Reworking a minibinder for a bacterial sugar phosphatase

The target is D,D-heptose 1,7-bisphosphate phosphatase from Clostridia.

Target sequence: MQKAVFLDRDGVINDNKMPVNKPEDFIFFPWTFEAIKMLNNAGYPVFVVTNQGGIEMGHLTHEDLKNIHDQMLADFHRQNIFICDIAYCPHFQSKCECRKPAPGMLFKLAKKHHIDLKASYMVGDREVDMDAGRRAGCKTIKIGKPCKNADYTAKNLLDAAKIIISAS

Starting binder: NRREEYEREMRQLYRQARYLQRQARKLAKSKSKDPEERRQARRERRRLYKRFRELEEPLSSLFFLYEAEENLF

Folding the sequences together gives this model.
């Protein structure tokens, strides 16, 4: 089984000051490409796990989200950066097993890709990301303010990537 | 009971979250020829979305707790 890095999308990969409902709304942080390239070069498969409750609320469709992610992946590929897979949760009020802080998206990706969750990292900017990662058995890195279930705190994704590589 | 308390709290927060999203979308559709009014609308949209995100996290956590209480009945 492989060790991996799981990333939240909004507030980690891209700016989250405004909703992301179409490709032109998606704005990378300036450190995103370097951070993920560093993880790729260290041999970590990188995954994205994202709550997208805007779908249930009617702000975007599954097809809109696909277009956003296709553009994101194309932009990464032009820089020789690889995201292994993306899991998302379309729910907001509906019963589900996937919306963070539930660990369901992490379990799904780990099963599909044969990932050792105990040797893997969950990186996010929200408390629900740390809770989901902890419940899945991952080591956890909080971007921004520290929180209860974070094993590490980082200023941004580049800082988180450096922590992961140093702890390896 | 605990589950009913979670459900009431969630209902209140869901209403507030949907209201904030609706107000932000109204501002996004509004078009003014005055550049200062457009900048002010964009700032207000950011503020409303920030408040929505602040509600979204506790809602997700409450929903998880609400589902966990189902197993106690």
């Amino acid at each position: 089984m492989q060790k991996a890095v799981f990333l939240d999308r909004d507030g980690v990969i891209n700016d989250n000051k405004m909703p992301v409902n179409k490709p032109e709304d998606f704005i990378f942080f300036p450190w995103t490409f370097e951070a993920i390239k560093m993880l790729n070069n260290a041999g970590y498969p990188v995954f994205v796990v994202t709550n997208q409750g805007g779908i249930e609320m009617g702000h975007l469709t599954h097809e809109d989200l696909k277009n956003i992610h296709d553009q994101m992946l194309a932009d990464f590929h032009r820089q020789n950066i690889f995201i292994c897979d993306i899991a998302y949760c379309p729910h907001f009020q509906s019963k589900c097993e996937c919306r963070k802080p539930a660990p369901g998206m992490l379990f799904k990706l780990a099963k599909k890709h044969h990932i050792d969750l105990k040797a893997s990292y969950m990186v996010g900017d929200r408390e629900v990301d740390m809770d989901a990662g902890r419940r899945a058995g991952c080591k956890t890195i909080k971007i921004g303010k520290p929180c209860k279930n974070a094993d590490y705190t980082a200023k941004n994704l580049l800082d988180a990537a450096k922590i992961i590589i140093s702890a390896s | 009971n605990r589950r009913e308390e979670y459900e009431r709290e969630m209902r209140q927060l869901y209403r507030q979250a949907r209201y904030l999203q609706r107000q932000a979308r109204k501002l996004a559709k509004s078009k003014s020829k005055d550049p200062e009014e457009r900048r002010q609308a964009r700032r207000e949209r950011r503020r409303l979305y920030k408040r929505f995100r602040e509600l979204e996290e506790p809602l997700s956590s409450l929903f998880f707790l609400y589902e966990a209480e189902e197993n106690l009945f």

Every structure here is predicted, and every binding outcome is inferred from those predictions rather than measured.

Would Glu54→Lys and Glu56→Gln, both in the binder's second helix, make predicted binding worse or better? Far worse, so the starting design remains the reference. Binder Glu56 forms salt bridges with target Arg99 and Arg126, while Glu54 only grazes Arg126; the variant has no reliable docked position. Removing negative charge beside two arginines is a plausible cause, though the replacements cannot be judged separately.

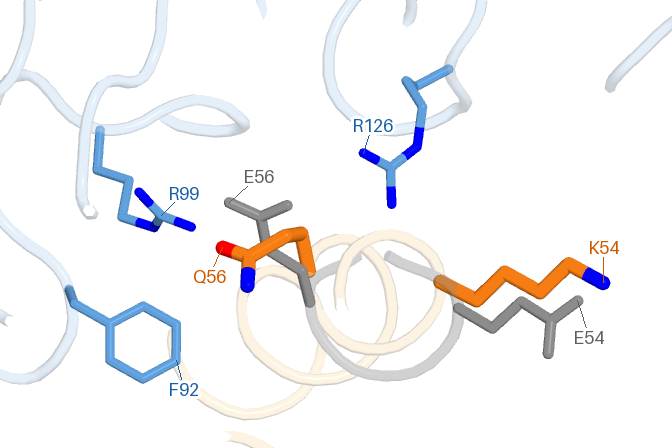
Glu54→Lys and Glu56→Gln, laid onto the earlier pose near target Phe92, Arg99 and Arg126, with old side chains gray, new ones orange and target residues blue. Each close-up shows one of several predicted models, with close polar atoms joined by dashes; some don't hold up in repeat predictions, and the text doesn't count them.

Is Gln21→Tyr, in the binder's first helix, a gain or a loss? A large predicted gain, and this variant becomes the reference. Glutamine rests only against target His59, whereas tyrosine also reaches target Pro19 and Met57 and hydrogen-bonds to Asn21. Its ring probably covers nonpolar surface while its hydroxyl serves a polar neighbor. Binder Arg18 also settles against target Met57 and Phe92.

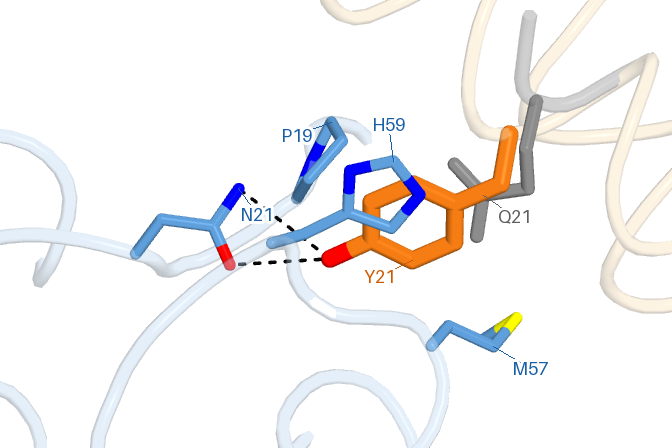
Gln21→Tyr with target Pro19, Asn21, Met57 and His59.

Could Arg18→Gly with Arg46→Lys cost the binder some grip? Yes, the predicted grip loosens, and both are dropped. Binder Arg18 makes a salt bridge to the target's Glu56, hydrogen-bonds to its Gln93 and lies against its Met57 and Phe92. Glycine keeps none of this and may also weaken the helix. In the second helix, Lys46 retains target Met18 but loses Lys17, so either replacement could contribute.

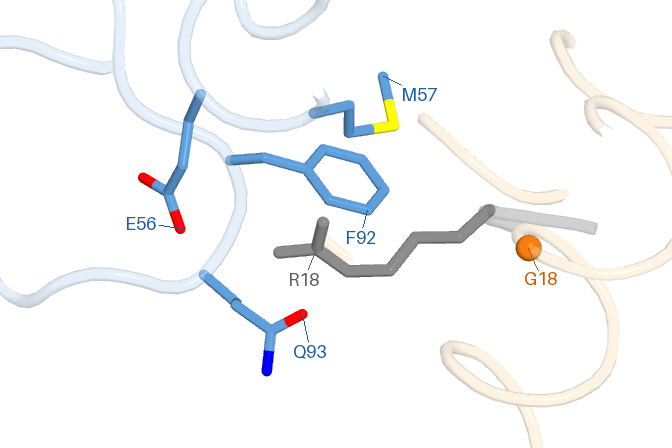
Arg18→Gly with target Glu56, Met57, Phe92 and Gln93.

Is Glu54→Tyr affinity-enhancing, affinity-reducing or neutral? Strongly affinity-reducing in the prediction, so the reference stands. Both side chains merely brush target Arg126, and although binder Arg46 and Phe63 lose touch with target Lys17 and Gln93, respectively, the contacts hardly explain so large a fall. Glu54's charge may matter, which also cautions against blaming the first round on position 56 alone.

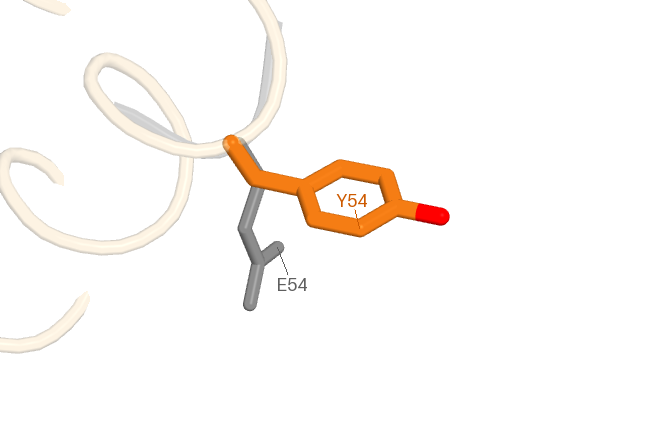
Glu54→Tyr, with no target residue near enough to draw.

Would I regret ordering Arg25→Lys with Ser60→Ala? Probably; predicted binding gets worse, and neither is kept. In the first helix, position 25 trades contact with target Asn21 for a hydrogen bond to the backbone of target His59. In the second, Ala60 touches target Pro101 but lacks serine's hydroxyl for bonding to target Arg99. That lost bond may matter, as may binder Glu57's reduced contact with target Arg126 and Val128.

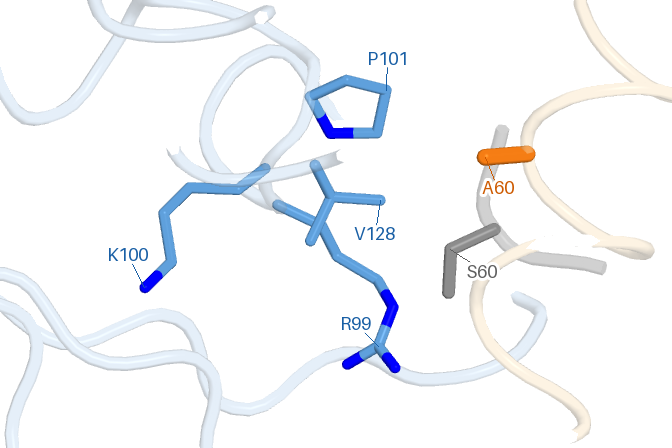
Ser60→Ala with target Arg99, Lys100, Pro101 and Val128.

Suppose the binder takes Arg18→Trp and Phe64→Tyr: does it fare worse or better? Worse, by prediction, leaving the reference in place. Trp18 keeps target Met57 and the Gln93 hydrogen bond, but loses Phe92 and the salt bridge. Binder Tyr21 also parts from target Pro19 and Asn21. Since Tyr64, in the second helix, meets the same target Pro101, Ala102 and Arg135 as before, suspicion falls mainly on position 18.

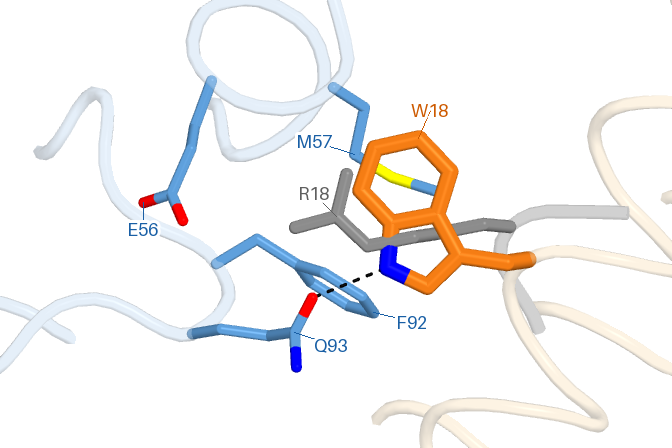
Arg18→Trp with target Glu56, Met57, Phe92 and Gln93.

Do Arg18→Glu and Arg22→Trp, both in the first helix, add up to a gain or a loss? A large predicted loss, and both are discarded. Glu18 retains only target Met57 and puts negative charge where arginine pairs with the target's Glu56. Trp22 gives up a faint touch on target His59. Repulsion is a reasonable suspect, and all three variants lacking Arg18 do worse, although each carries a second change.

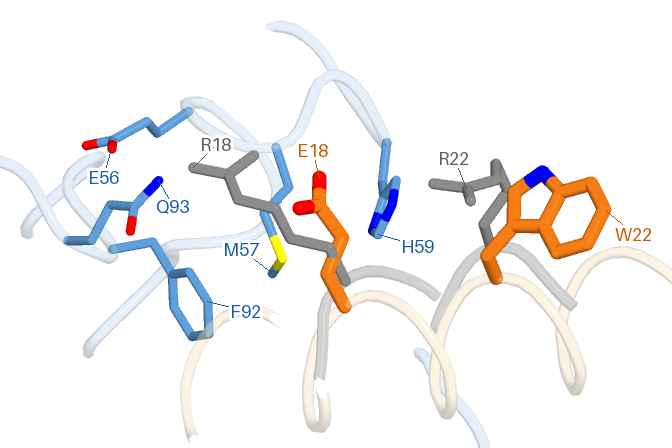
Arg18→Glu and Arg22→Trp with target Glu56, Met57, His59, Phe92 and Gln93.

Might Phe63→Met and Glu67→Ile, late in the second helix, loosen the binder's hold? No, the predicted hold tightens, giving a new reference. Phe63 lies along target Gln93, Ser94 and Lys95, while methionine only skims Gln93 and Lys95. Ile67 stays against target Lys95 without glutamate's salt bridge, and binder Tyr66 joins it. Nonpolar contact with the lysine's carbon chain may suit this spot, but the contacts do not clearly explain the gain.

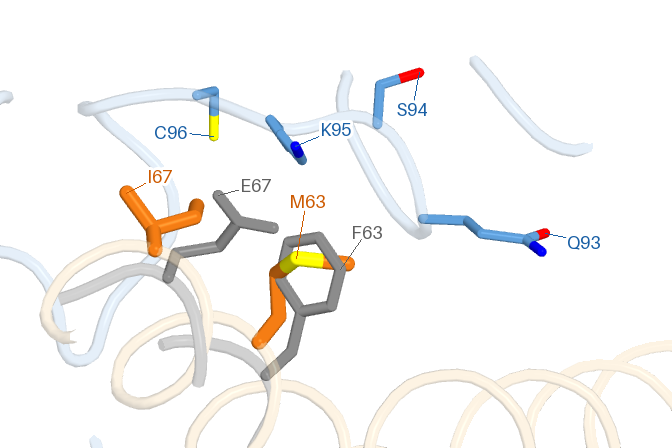
Phe63→Met and Glu67→Ile with target Gln93, Ser94, Lys95 and Cys96.

How would you classify Ser61→Ile: enhancing, reducing or neutral for affinity? Neutral in the model, so serine stays. From the second helix it lightly touches target Pro101, Val128 and Asp131, whereas isoleucine sits against Val128. This nonpolar pairing apparently adds little.

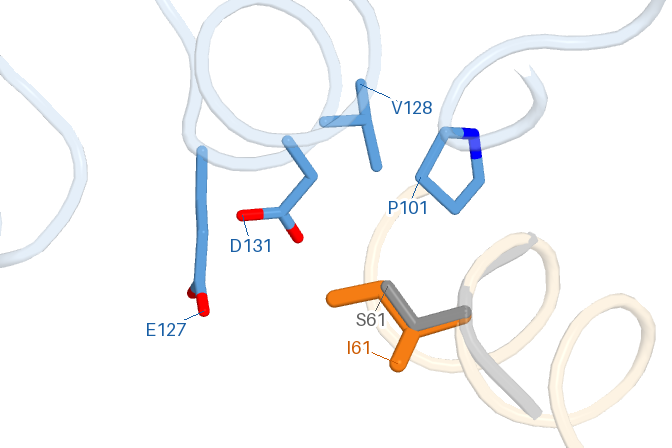
Ser61→Ile with target Pro101, Glu127, Val128 and Asp131.

Is Tyr49→Phe an order I would regret? Not really; predicted binding is about the same, and the reference keeps tyrosine. Either ring, projecting from the second helix, lies against target Lys17, Met18 and Pro19, suggesting that the hydroxyl is dispensable.

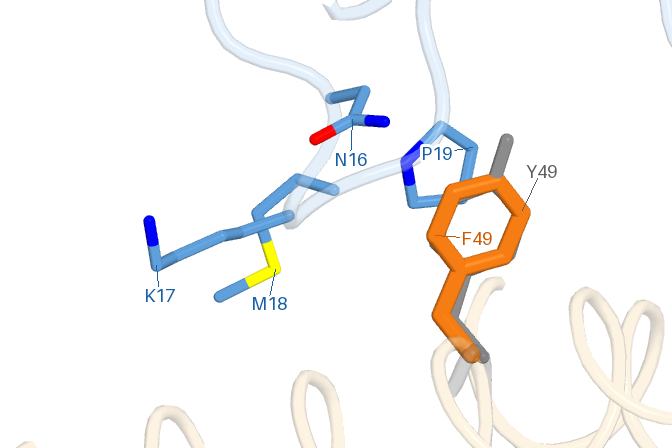
Tyr49→Phe with target Asn16, Lys17, Met18 and Pro19.

Hypothetically, would Arg25→Val with Ile67→Met make the binder worse or better? Better, as modelled, and the pair enters the reference. Val25 keeps contact with target His59 without arginine's hydrogen bond, and Met67 takes over isoleucine's place against target Lys95. Valine's compactness or methionine's flexibility may improve the fit, but the contacts single out neither.

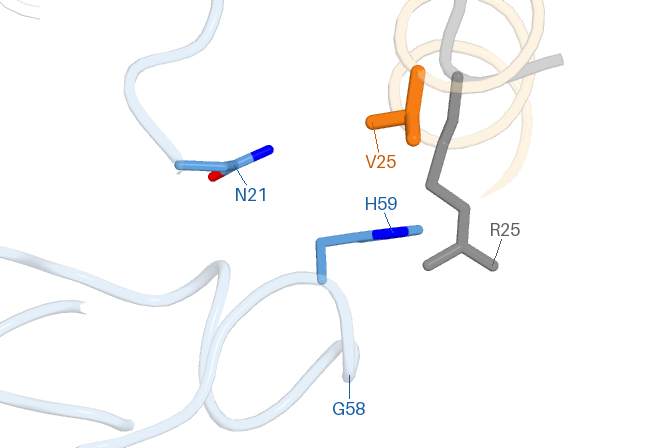
Arg25→Val with target Asn21, Gly58 and His59.

In your view, is Arg45→Tyr with Phe64→Tyr a gain or a loss? Seemingly a wash in the prediction, so neither is carried forward. Both second-helix positions keep their target partners: Met18 for position 45, and Pro101, Ala102 and Arg135 for position 64. Binder Val25 shifts from target His59 to Pro19 and binder Arg46 leaves target Met18, with no evident net effect.

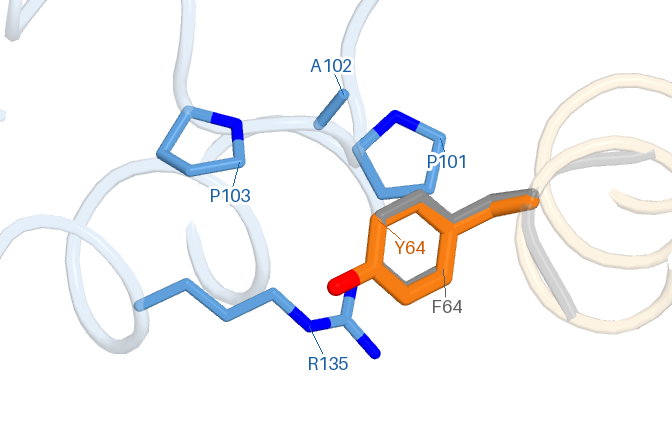
Phe64→Tyr with target Pro101, Ala102, Pro103 and Arg135.

Could Glu57→Asp, in the second helix, weaken the grip? No, the predicted grip stays much as before, and glutamate remains. The shorter aspartate preserves the salt bridge to target Arg126 and contact with Val128. It loses hydrogen bonds to the backbone of target Glu127 and Val128, but also escapes Glu127's like charge, so the effects may cancel.

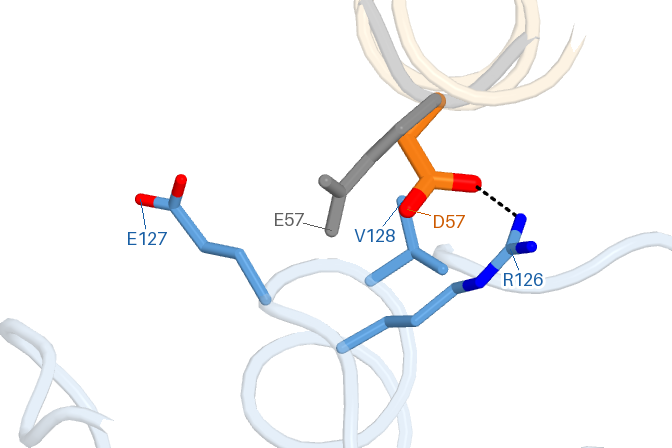
Glu57→Asp with target Arg126, Glu127 and Val128.

Does Phe52→Met enhance affinity, reduce it or leave it alone? It sharply reduces predicted affinity and is not kept. Phenylalanine reaches from the second helix to target Met57 and Phe92, while methionine finds no lasting contact. Binder Arg18 also loses those two partners and its salt bridge. The rigid ring probably anchors this hydrophobic cluster in a way a flexible chain cannot.

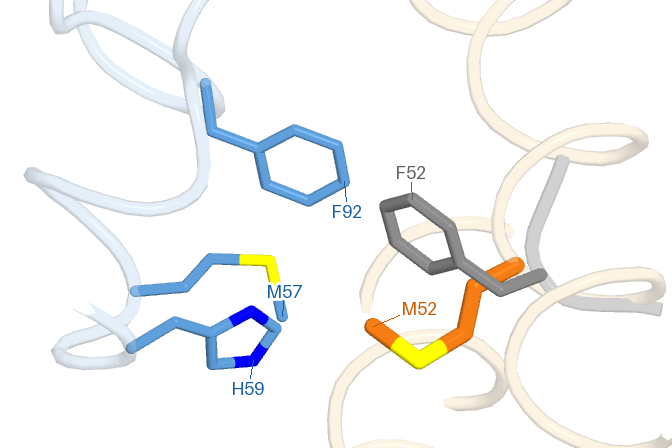
Phe52→Met with target Met57, His59 and Phe92.

Would Leu72→Glu with Phe73→Ile, in the binder's tail, be a regrettable order? Not really; predicted binding hardly moves, and the reference is unchanged. Leu72 leans on target Lys95 and Phe73 grazes target Cys96 and Glu97, but neither newcomer holds a contact. The tail apparently contributes little.

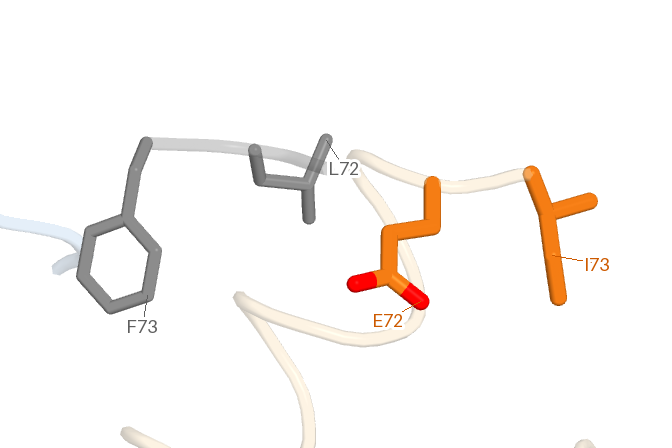
Leu72→Glu and Phe73→Ile, with the old binder laid onto the new pose and no target residue near enough to draw.

Does Phe64→Tyr on its own make things worse or better? Neither, as predicted, so phenylalanine stays. Tyrosine keeps target Pro101, Ala102 and Arg135 and adds a hydrogen bond to Arg135, which may only repay the cost of shedding water. This neutrality, though in a later reference, supports suspecting Trp18 in the earlier pairing.

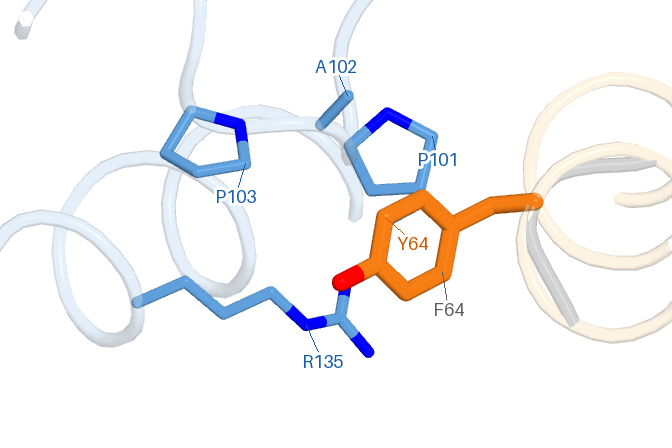
Phe64→Tyr with target Pro101, Ala102, Pro103 and Arg135.

Would you call Tyr14→Leu, in the first helix, a gain or a loss? A predicted loss, and tyrosine is retained. Both residues touch target Phe92 and Gln93, so the partners alone do not explain it. A flat aromatic ring may fit against Phe92 better than branched leucine does.

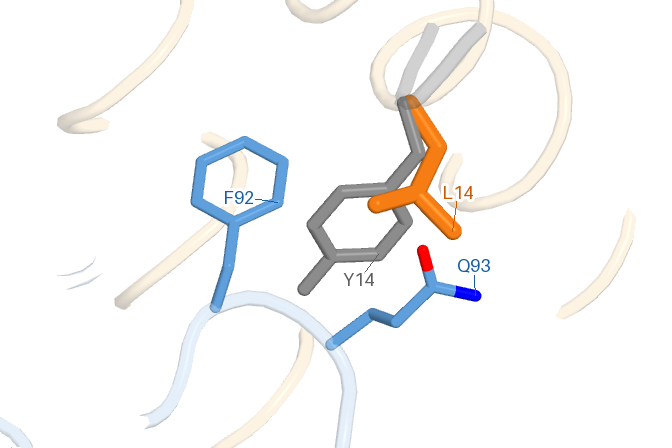
Tyr14→Leu with target Phe92 and Gln93.

The best design is the last reference, with Tyr21, Val25, Met63 and Met67 replacing the starting residues. It is predicted to bind far better than the starting binder, through a confidently modelled interface.

Final binder: NRREEYEREMRQLYRQARYLYRQAVKLAKSKSKDPEERRQARRERRRLYKRFRELEEPLSSLMFLYMAEENLF

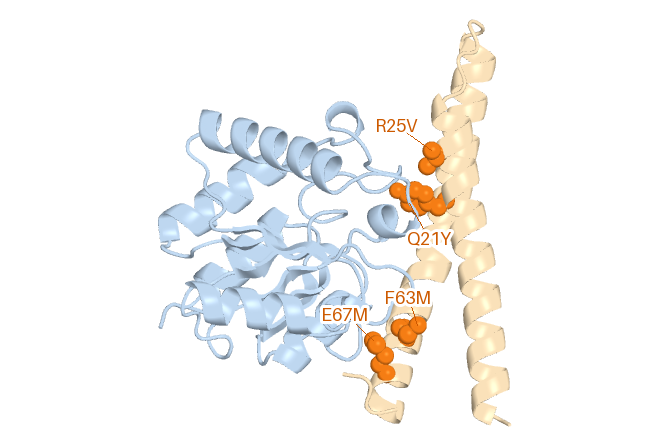
The final complex, with the target pale blue, the binder pale orange and side chains that differ from the start as orange spheres.

The predictions favor a binder that surrounds target Met57 and Phe92 with aromatic rings. Binder Phe52 meets both, Tyr14 flanks Phe92, and Tyr21 spans target Pro19, Met57 and His59 while bonding to Asn21. Binder Arg18 appears to complete this patch with a long chain and a positive tip for the target's Glu56.

Toward target Arg99 and Arg126, they favor acidic binder residues at 54 and 56, either acid at 57 and a hydroxyl at 60, though the evidence for 56 and 60 comes from paired replacements. Also on paired evidence, nonpolar binder residues suit position 25 beside target His59 and positions 63 and 67 near target Lys95. Phenylalanine or tyrosine serves at binder positions 49 and 64, while 45, 61 and the tail look tolerant. The changes they disfavor are losing Arg18, removing the acids at 54 and 56, and exchanging the rings at 14 and 52 for nonaromatic chains.